# Fitting an antibody to an adenylate kinase family enzyme

A tyrosine on one helix of the target sits among the heavy-chain loops of a designed antibody Fv, with hydrophobic residues beside it and a run of acidic ones nearby. The target is an adenylate kinase family enzyme from Bacillaceae, or possibly one domain of it.

Target sequence: MMASTLLLMTACENKEQADSLSLASNSKQIVFFSDEEEYEEEISYYNAIIELKKEYPEEIKNMKVLTASEVEEYYNTFRVNHCPAILVYYHNHVIVQIQGDAETRDIINPIANALSRN

Starting Fv: VH: EVQLVESGGGLVKPGGSLRLSCAASGFTDDDDPMHWVRQTPEKRLEWVATILDLVGRKYFPDSVKGRFTISRDNAKNSLYLQMNSLRAEDTAVYYCARDTRVSSIDDAYEMDVWGQGTTVTVSS VL: DIVMTQTPLSLSVTPGQPASISCKSSQRLSSSLRYNFLNWYLQKPGQSPQLLIYYVSNRASGVPDRFSGSGSGTDFTLKISRVEAEDVGVYYCMQLIKIPDTFGGGTKVEIK

The predicted pose of the binder on its target:
Amino acid sequence: MMASTLLLMTACENKEQADSLSLASNSKQIVFFSDEEEYEEEISYYNAIIELKKEYPEEIKNMKVLTASEVEEYYNTFRVNHCPAILVYYHNHVIVQIQGDAETRDIINPIANALSRN
Amino acid sequence: EVQLVESGGGLVKPGGSLRLSCAASGFTDDDDPMHWVRQTPEKRLEWVATILDLVGRKYFPDSVKGRFTISRDNAKNSLYLQMNSLRAEDTAVYYCARDTRVSSIDDAYEMDVWGQGTTVTVSS
Amino acid sequence: DIVMTQTPLSLSVTPGQPASISCKSSQRLSSSLRYNFLNWYLQKPGQSPQLLIYYVSNRASGVPDRFSGSGSGTDFTLKISRVEAEDVGVYYCMQLIKIPDTFGGGTKVEIK
Repeated sequence: MMASTLLLMTACENKEQADSLSLASNSKQIVFFSDEEEYEEEISYYNAIIELKKEYPEEIKNMKVLTASEVEEYYNTFRVNHCPAILVYYHNHVIVQIQGDAETRDIINPIANALSRN
Repeated sequence: EVQLVESGGGLVKPGGSLRLSCAASGFTDDDDPMHWVRQTPEKRLEWVATILDLVGRKYFPDSVKGRFTISRDNAKNSLYLQMNSLRAEDTAVYYCARDTRVSSIDDAYEMDVWGQGTTVTVSS
Repeated sequence: DIVMTQTPLSLSVTPGQPASISCKSSQRLSSSLRYNFLNWYLQKPGQSPQLLIYYVSNRASGVPDRFSGSGSGTDFTLKISRVEAEDVGVYYCMQLIKIPDTFGGGTKVEIK
């Protein structure tokens, strides 16, 4: 397998995976990568999502949530290498992401900023 | 002010099933994490289940995984625990509990609102 | 599973005297963010548990300042500076860093 072929397959897998998840590209799409076993790390993200819903209810309503097995499939595609993780997808790329151990406010602020900017 | 009231406890034989209910009253955020915690006759507290409804996540310890399920009906403002294949060691007072958020900037209180409990006895 | 060990199992206190309850965890309760995920609950006779202290040292709403929590890592302490009759009951610590959430075995506080 040639290195160029491997790079093309990786790039095609990223776009194909985004398409298979039906991610919007012309509106900001929140994607949450959940881990069933790291509850306390995940609860910080969940509390951030509750808070974000207050100002961004439609974006949260349209949020995509991936299962633990789905998360592993997409780690390299979305540059997520630790669970839990949350990101905003816009115009065919990730514009912000947080992953791993984080405080609720340190999740809210970057996501809200990404959702409010054009 | 949120209040939680459990119901559905009773006497059941080993291998049986029981469904517990938890009715919430007062204002509550439908998305707040909710839990079931049980207290054994020896007064030990054991976490039993958690639901994070917004993300579709449910958590259980290995002792009940596969036998218990948790669900929420927001239209009825109710939380449920379905208990199957009951064993003598499942005998306990079952509490529902809820997290309350302190502020948008601060972390939430975990399990700060508890109901009065409902008693489940698993005995031949 | 993280095992939470409380000592003493029971405590008999003269009104107005201090009390101290220890909780030790089998694993560190700190995250990379330096928080320690340890709560204290009080169950008064005939009542359900109530949150007393969250994240080691923060008093829940309405909890008197005679209650204080301290500790880090694996060793945590709840102190009552002057025990009152309304403080009787069973005190439980709980870790909330890893599934399954686990409680200590409880410490019964009585007035003598």

That tyrosine is target Y46. Numbering runs sequentially along each chain, without an antibody numbering scheme. Each variant is made from, and compared with, the best design so far: the incumbent. All structures and binding changes here are computed predictions, not measurements.

## 1. Heavy-chain V55P

Heavy-chain V55, in CDR-H2, rests against target F32, Y46 and V65. Is the antibody a worse binder after V55P?

Prediction: Yes, it binds far worse. No reliable complex emerges. Proline restricts the backbone and removes an amide hydrogen, so it probably distorts the loop covering this hydrophobic patch.

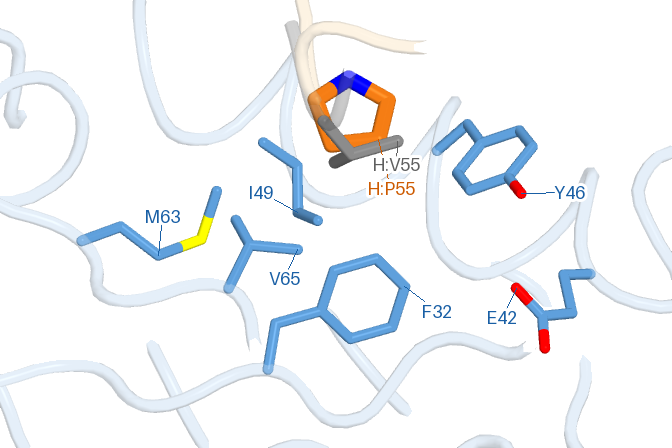
Heavy-chain V55P near target F32, Y46 and V65, with the old side chain gray, the new one orange and target residues blue. Dashes in these pictures mark polar contacts in a single prediction; the text counts only contacts that most of the models share.

## 2. Heavy-chain Y59F

Heavy-chain Y59, also in CDR-H2, touches target E36 and Y39 and hydrogen-bonds to E42. Would Y59F be preferred over the incumbent?

Prediction: No, neither binds better. Phenylalanine lies against target E36 and E42 without the hydrogen bond, while the light chain gains bonds to target D101 and S44. The hydroxyl appears dispensable, but a tie leaves the incumbent in place.

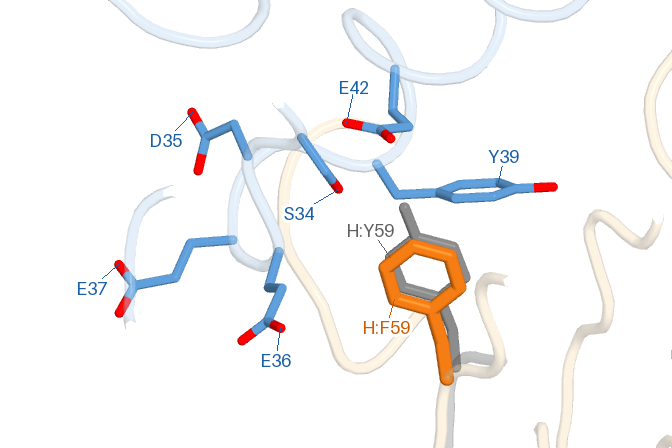
Heavy-chain Y59F beside target E36, Y39 and E42.

## 3. Heavy-chain D31E

In CDR-H1, heavy-chain D31 forms a salt bridge with target K53, touches I50 and bonds through its backbone to Y46. Does D31E impair binding?

Prediction: No, binding is left intact. Glutamate loses the contact with target I50 but keeps both polar interactions, suggesting that either acid can serve here.

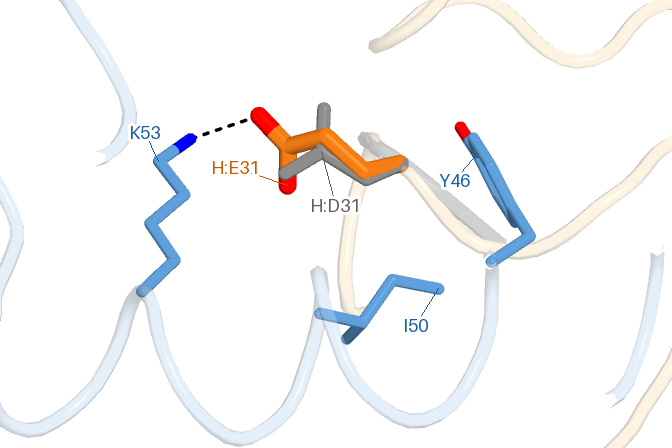
Heavy-chain D31E with target Y46, I50 and K53.

## 4. Heavy-chain Y59H

Heavy-chain Y59 still sits among target E36, Y39 and E42. Can Y59H be regarded as beneficial?

Prediction: No, it is detrimental. Histidine touches target E36 and Y39 and bonds to the E36 backbone, but loses E42. Heavy-chain P33 also loses target I43. Since phenylalanine manages without the bond to E42, the smaller, more polar ring is the likelier problem.

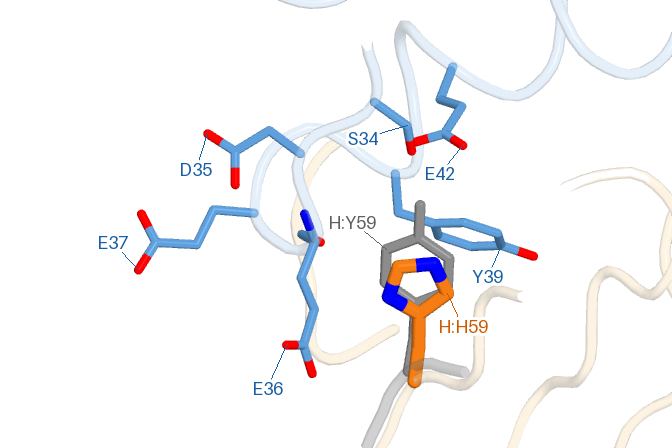
Heavy-chain Y59H beside target E36, Y39 and E42.

## 5. Heavy-chain I105V with light-chain L33H and I99L

Heavy-chain I105, in CDR-H3, touches target R105. Light-chain L33, in CDR-L1, meets target D101 and E103, and light-chain I99, in CDR-L3, meets target Y39. Is the antibody a worse binder after these three mutations?

Prediction: No, it binds better, and this variant becomes the incumbent. The valine contacts target E51, R105 and I108, the histidine keeps E103, and the leucine keeps Y39. Meanwhile, heavy-chain L54 loses target I50 and K53, and heavy-chain Y59 loses its bond to target E42. The smaller valine may fit better between the helices, but no single mutation can take the credit.

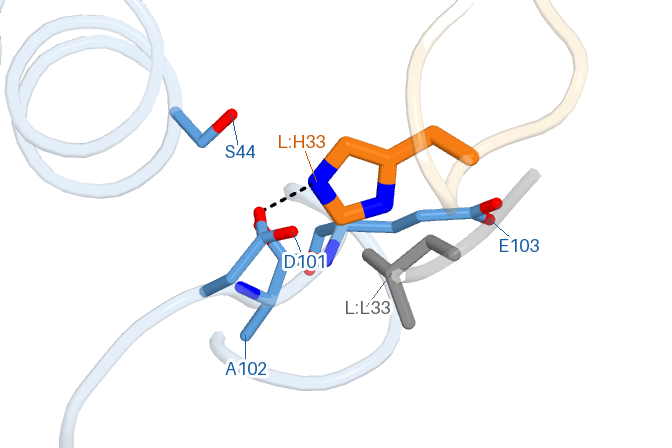
Light-chain L33H near target S44, D101, A102 and E103.

## 6. Heavy-chain V102P

Heavy-chain V102, in CDR-H3, only grazes target E51. Would V102P be preferred over the incumbent?

Prediction: No, the two bind about equally. Proline makes no lasting contact. Heavy-chain V105 loses target R105 and I108, while light-chain R34 gains a bond to the target E40 backbone. The position's small part in the interface probably explains its tolerance.

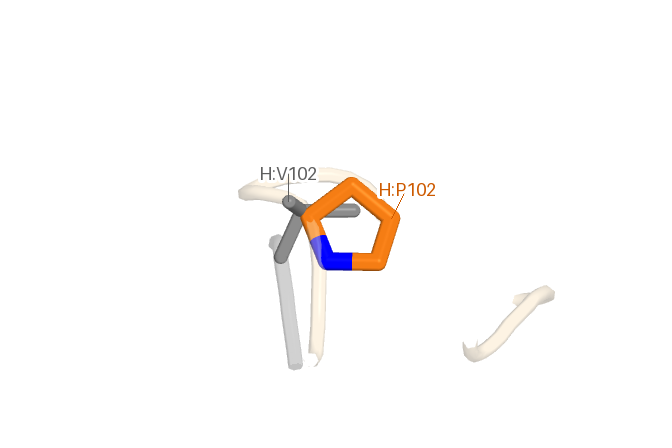
Heavy-chain V102P, with no target residue close enough to draw.

## 7. Heavy-chain D29T, D31S and L52H

In CDR-H1, heavy-chain D29 brushes target I50, and heavy-chain D31 pairs with target K53. Heavy-chain L52, in CDR-H2, lies against target Y39, I43 and Y46. Do D29T, D31S and L52H together impair binding?

Prediction: Yes, severely. The antibody cannot be placed on the target with confidence. Serine cannot form the salt bridge, and histidine brings polarity into a hydrophobic contact. Either could contribute, but this variant does not separate the three mutations.

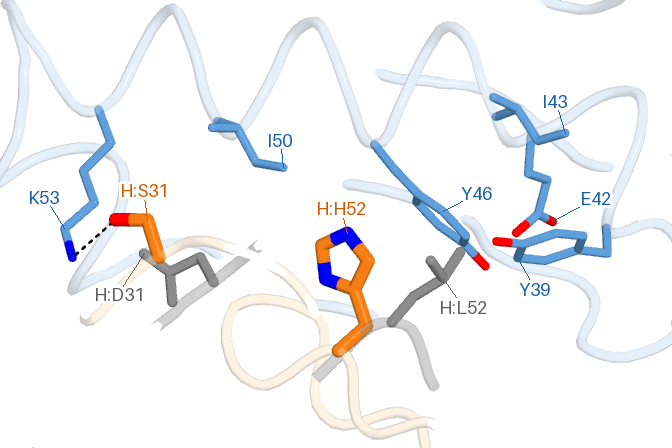
Heavy-chain L52H and D31S with target Y39, I43, Y46, I50 and K53.

## 8. Light-chain D101L

Light-chain D101, in CDR-L3, has no consistent contact with the target. Can D101L be regarded as beneficial?

Prediction: Yes, it is beneficial, and it is carried forward in the new incumbent. Leucine settles against target Y39, which heavy-chain Y59 stops touching, and heavy-chain L54 picks up target I50, K53 and I60. A nonpolar side chain likely suits the tyrosine ring, and shedding a negative charge near the target's acidic stretch may also help.

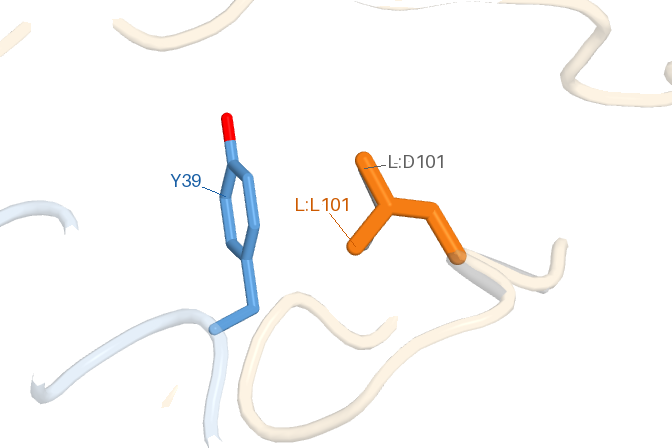
Light-chain D101L beside target Y39, with the old binder laid onto the new pose.

## 9. Heavy-chain P33R

Heavy-chain P33, in CDR-H1, rests on target Y46. Is the antibody a worse binder after P33R?

Prediction: Yes, it binds worse. Arginine touches target I43 and Y46 and hydrogen-bonds to N47, so its own contacts do not explain the decline. However, light-chain I97 loses a backbone bond with target E40, hinting that the bulky side chain disturbs the fit elsewhere.

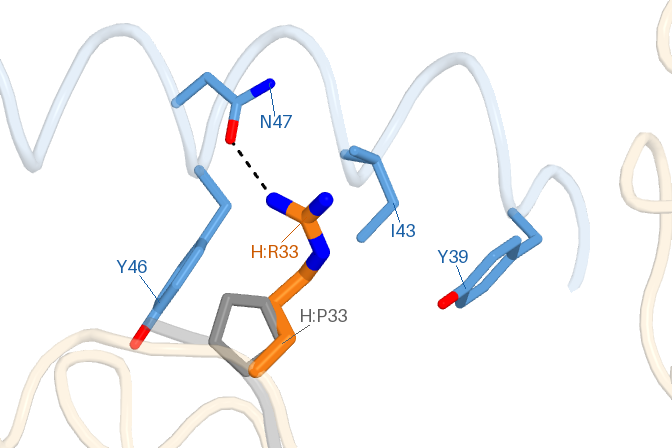
Heavy-chain P33R among target Y39, I43, Y46 and N47.

## 10. Light-chain L99P

Light-chain L99 touches target Y39 and shares a backbone-to-backbone hydrogen bond with target E37. Would L99P be preferred over the incumbent?

Prediction: No, neither binds better. Proline keeps target Y39 but loses the backbone bond. Other contacts come and go, and gains such as heavy-chain Y59 returning to target Y39 may compensate.

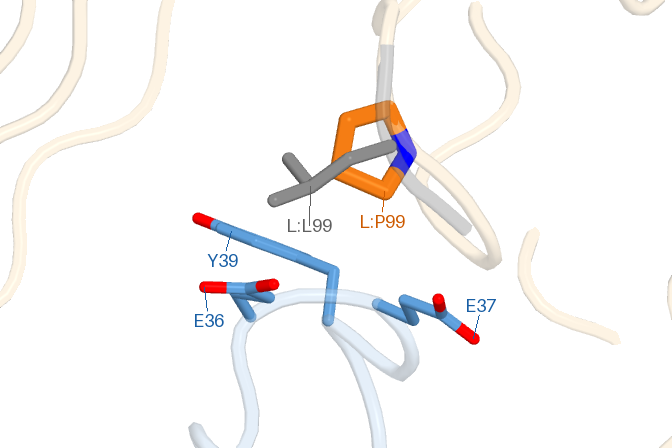
Light-chain L99P next to target E36, E37 and Y39.

## 11. Heavy-chain L54K

Heavy-chain L54, in CDR-H2, nestles among target Y46, I49, I50, K53 and I60, with its backbone bonded to Y46. Does L54K impair binding?

Prediction: Yes, binding is greatly impaired. The variant has no dependable bound structure. Lysine would put a positive charge among three isoleucines and beside another lysine, which is probably a poor match on both counts.

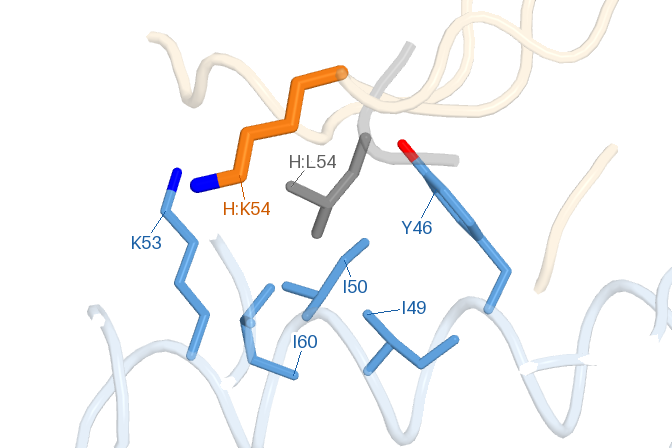
Heavy-chain L54K laid onto the earlier design's pose, with target Y46, I49, I50, K53 and I60.

## 12. Heavy-chain A108Y

Heavy-chain A108, in CDR-H3, just reaches target N47. Can A108Y be regarded as beneficial?

Prediction: No, it is inconsequential. Tyrosine makes fuller contact with target N47, and light-chain H33 gains a bond to the target A102 backbone. There seems to be room for a ring here, but little reward for laying it against a polar side chain.

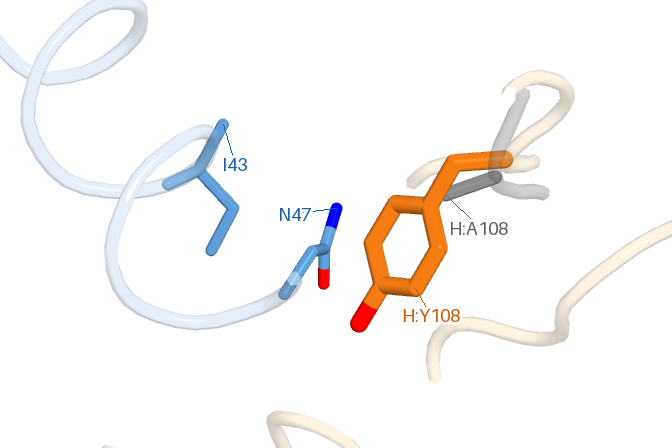
Heavy-chain A108Y near target I43 and N47.

## 13. Light-chain L96G

Light-chain L96, in CDR-L3, makes only glancing contact with target Y39 and E40. Is the antibody a worse binder after L96G?

Prediction: Yes, it binds far worse. No convincing complex forms, which such light contacts cannot explain. The leucine may brace CDR-L3 from within, whereas glycine would leave a gap and loosen the backbone.

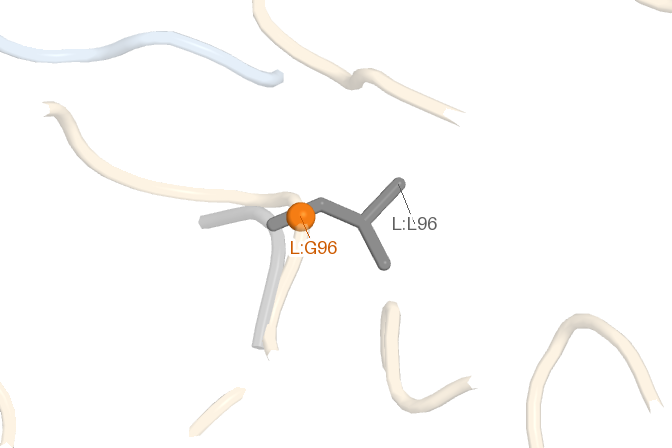
Light-chain L96G laid onto the earlier design's pose, with no target residue close enough to draw.

## 14. Heavy-chain V102P and S104P with light-chain S31N

Heavy-chain V102 and S104, in CDR-H3, make no lasting target contact in the incumbent. Light-chain S31, in CDR-L1, skims target E40 and D101. Would this triple variant be preferred?

Prediction: No, it binds about the same. The asparagine hydrogen-bonds to both acids, heavy-chain P104 meets target E51, and light-chain Y35 bonds to target E103. Heavy-chain V105 loses target E51 and I108, which may offset those gains.

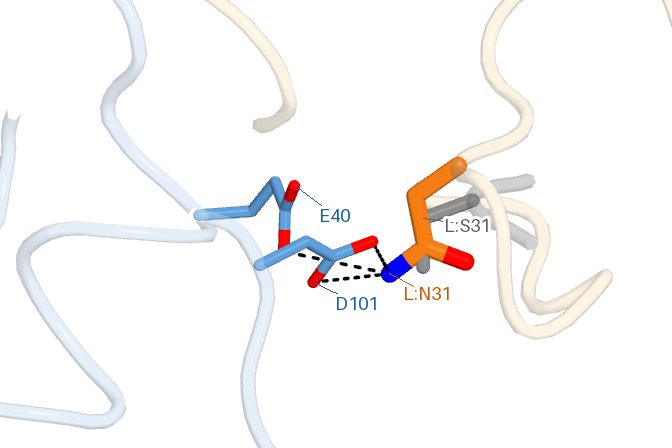
Light-chain S31N with target E40 and D101.

## 15. Heavy-chain V55I, V102P and S104P

Heavy-chain V55 covers target F32, Y46 and V65, while heavy-chain V102 and S104 have no regular partner on the target. Do V55I and the two prolines impair binding?

Prediction: No, binding is left intact. Isoleucine keeps the patch and adds target E42, and heavy-chain P104 again meets target E51. Nearby, heavy-chain L54 and R57 lose target I60 and S34, respectively. The patch apparently accepts a slightly larger branched side chain, at least in this combination.

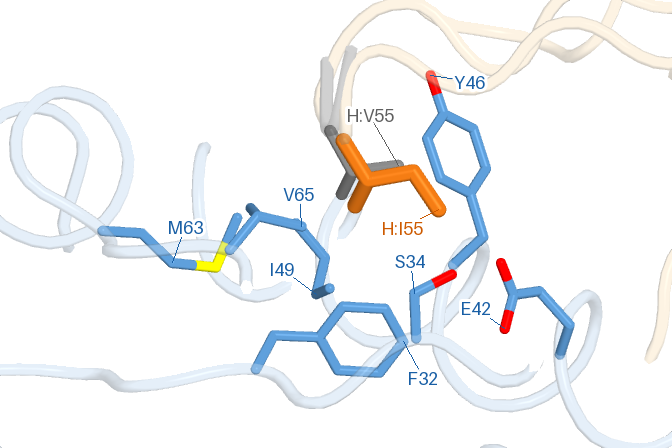
Heavy-chain V55I among target F32, E42, Y46 and V65.

## 16. Heavy-chain D53G and V102P with light-chain L96A

Heavy-chain D53, in CDR-H2, bonds through its backbone to target Y46. Heavy-chain V102 has no stable contact, and light-chain L96 grazes target Y39 and E40. Can these three mutations be regarded as beneficial?

Prediction: No, they are strongly detrimental. The contacts offer little explanation: glycine keeps the backbone bond, alanine still grazes the same residues, and the only loss is between heavy-chain V105 and target I108. Since V102P is tolerated in other variants, a looser CDR-H2 or a less supported CDR-L3 seems more likely. The latter would agree with light-chain L96G.

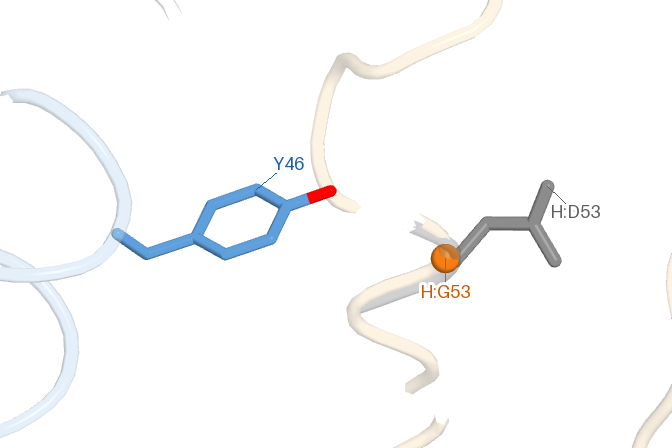
Heavy-chain D53G beside target Y46.

## 17. Heavy-chain L52I, V105D and E110L

Heavy-chain L52 touches target I43 and Y46. In CDR-H3, heavy-chain V105 contacts target E51, T104, R105 and I108, while heavy-chain E110 brushes target I43. Is the antibody a worse binder after L52I, V105D and E110L?

Prediction: Yes, it binds worse. The isoleucine keeps only target Y46, the aspartate finds no stable partner, and the leucine just reaches target Y39. The antibody shifts, and heavy-chain D31 and D53 lose their backbone bonds to target Y46. Repulsion between the new aspartate and target E51 is a plausible cause, though the other mutations may share the blame.

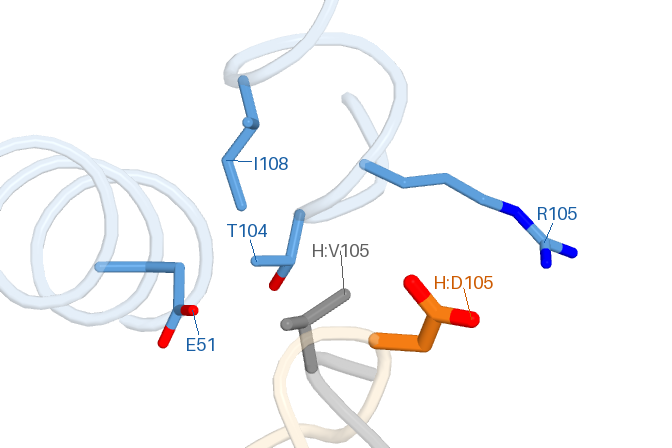
Heavy-chain V105D with target E51, T104, R105 and I108.

## What this target wants from a binder

The best design is variant 8, which carries heavy-chain I105V and light-chain L33H, I99L and D101L. It is predicted to bind far better than the starting Fv, and its interface is modelled with confidence.

Final Fv: VH: EVQLVESGGGLVKPGGSLRLSCAASGFTDDDDPMHWVRQTPEKRLEWVATILDLVGRKYFPDSVKGRFTISRDNAKNSLYLQMNSLRAEDTAVYYCARDTRVSSVDDAYEMDVWGQGTTVTVSS VL: DIVMTQTPLSLSVTPGQPASISCKSSQRLSSSHRYNFLNWYLQKPGQSPQLLIYYVSNRASGVPDRFSGSGSGTDFTLKISRVEAEDVGVYYCMQLIKLPLTFGGGTKVEIK

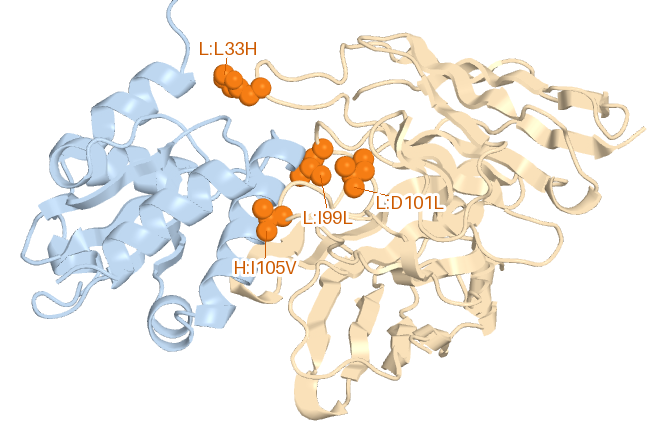
The whole final complex, with the target pale blue, the binder pale orange and side chains that differ from the start as orange spheres.

The predictions favor a hydrophobic core around target Y46, formed by heavy-chain P33, L52, L54 and V55 and secured by backbone hydrogen bonds from heavy-chain D31, D53 and L54. Within the heavy chain, they favor leucine at 54, valine or isoleucine at 55, and tyrosine or phenylalanine at 59. At the rim, either acid at heavy-chain 31 pairs with target K53, while heavy-chain R101 pairs with target E51.

They also favor nonpolar cover for target Y39. Leucine at light-chain 101 is the one mutation predicted to help on its own, and light-chain 99 accepts leucine or proline. Light-chain L96 is worth keeping despite its slight contact. A small hydrophobic residue appears to suit heavy-chain 105, though that evidence comes only from combined mutations.

The predictions argue against lysine at heavy-chain 54, arginine at 33, proline at 55 and histidine at 59, and against stripping the side chain from light-chain 96. Extra contacts with polar residues at the edge, such as target N47 and D101, bring no clear predicted gain in these variants. The modelled preference is for nonpolar side chains around the target's Y39 and Y46, on loops that keep their shape.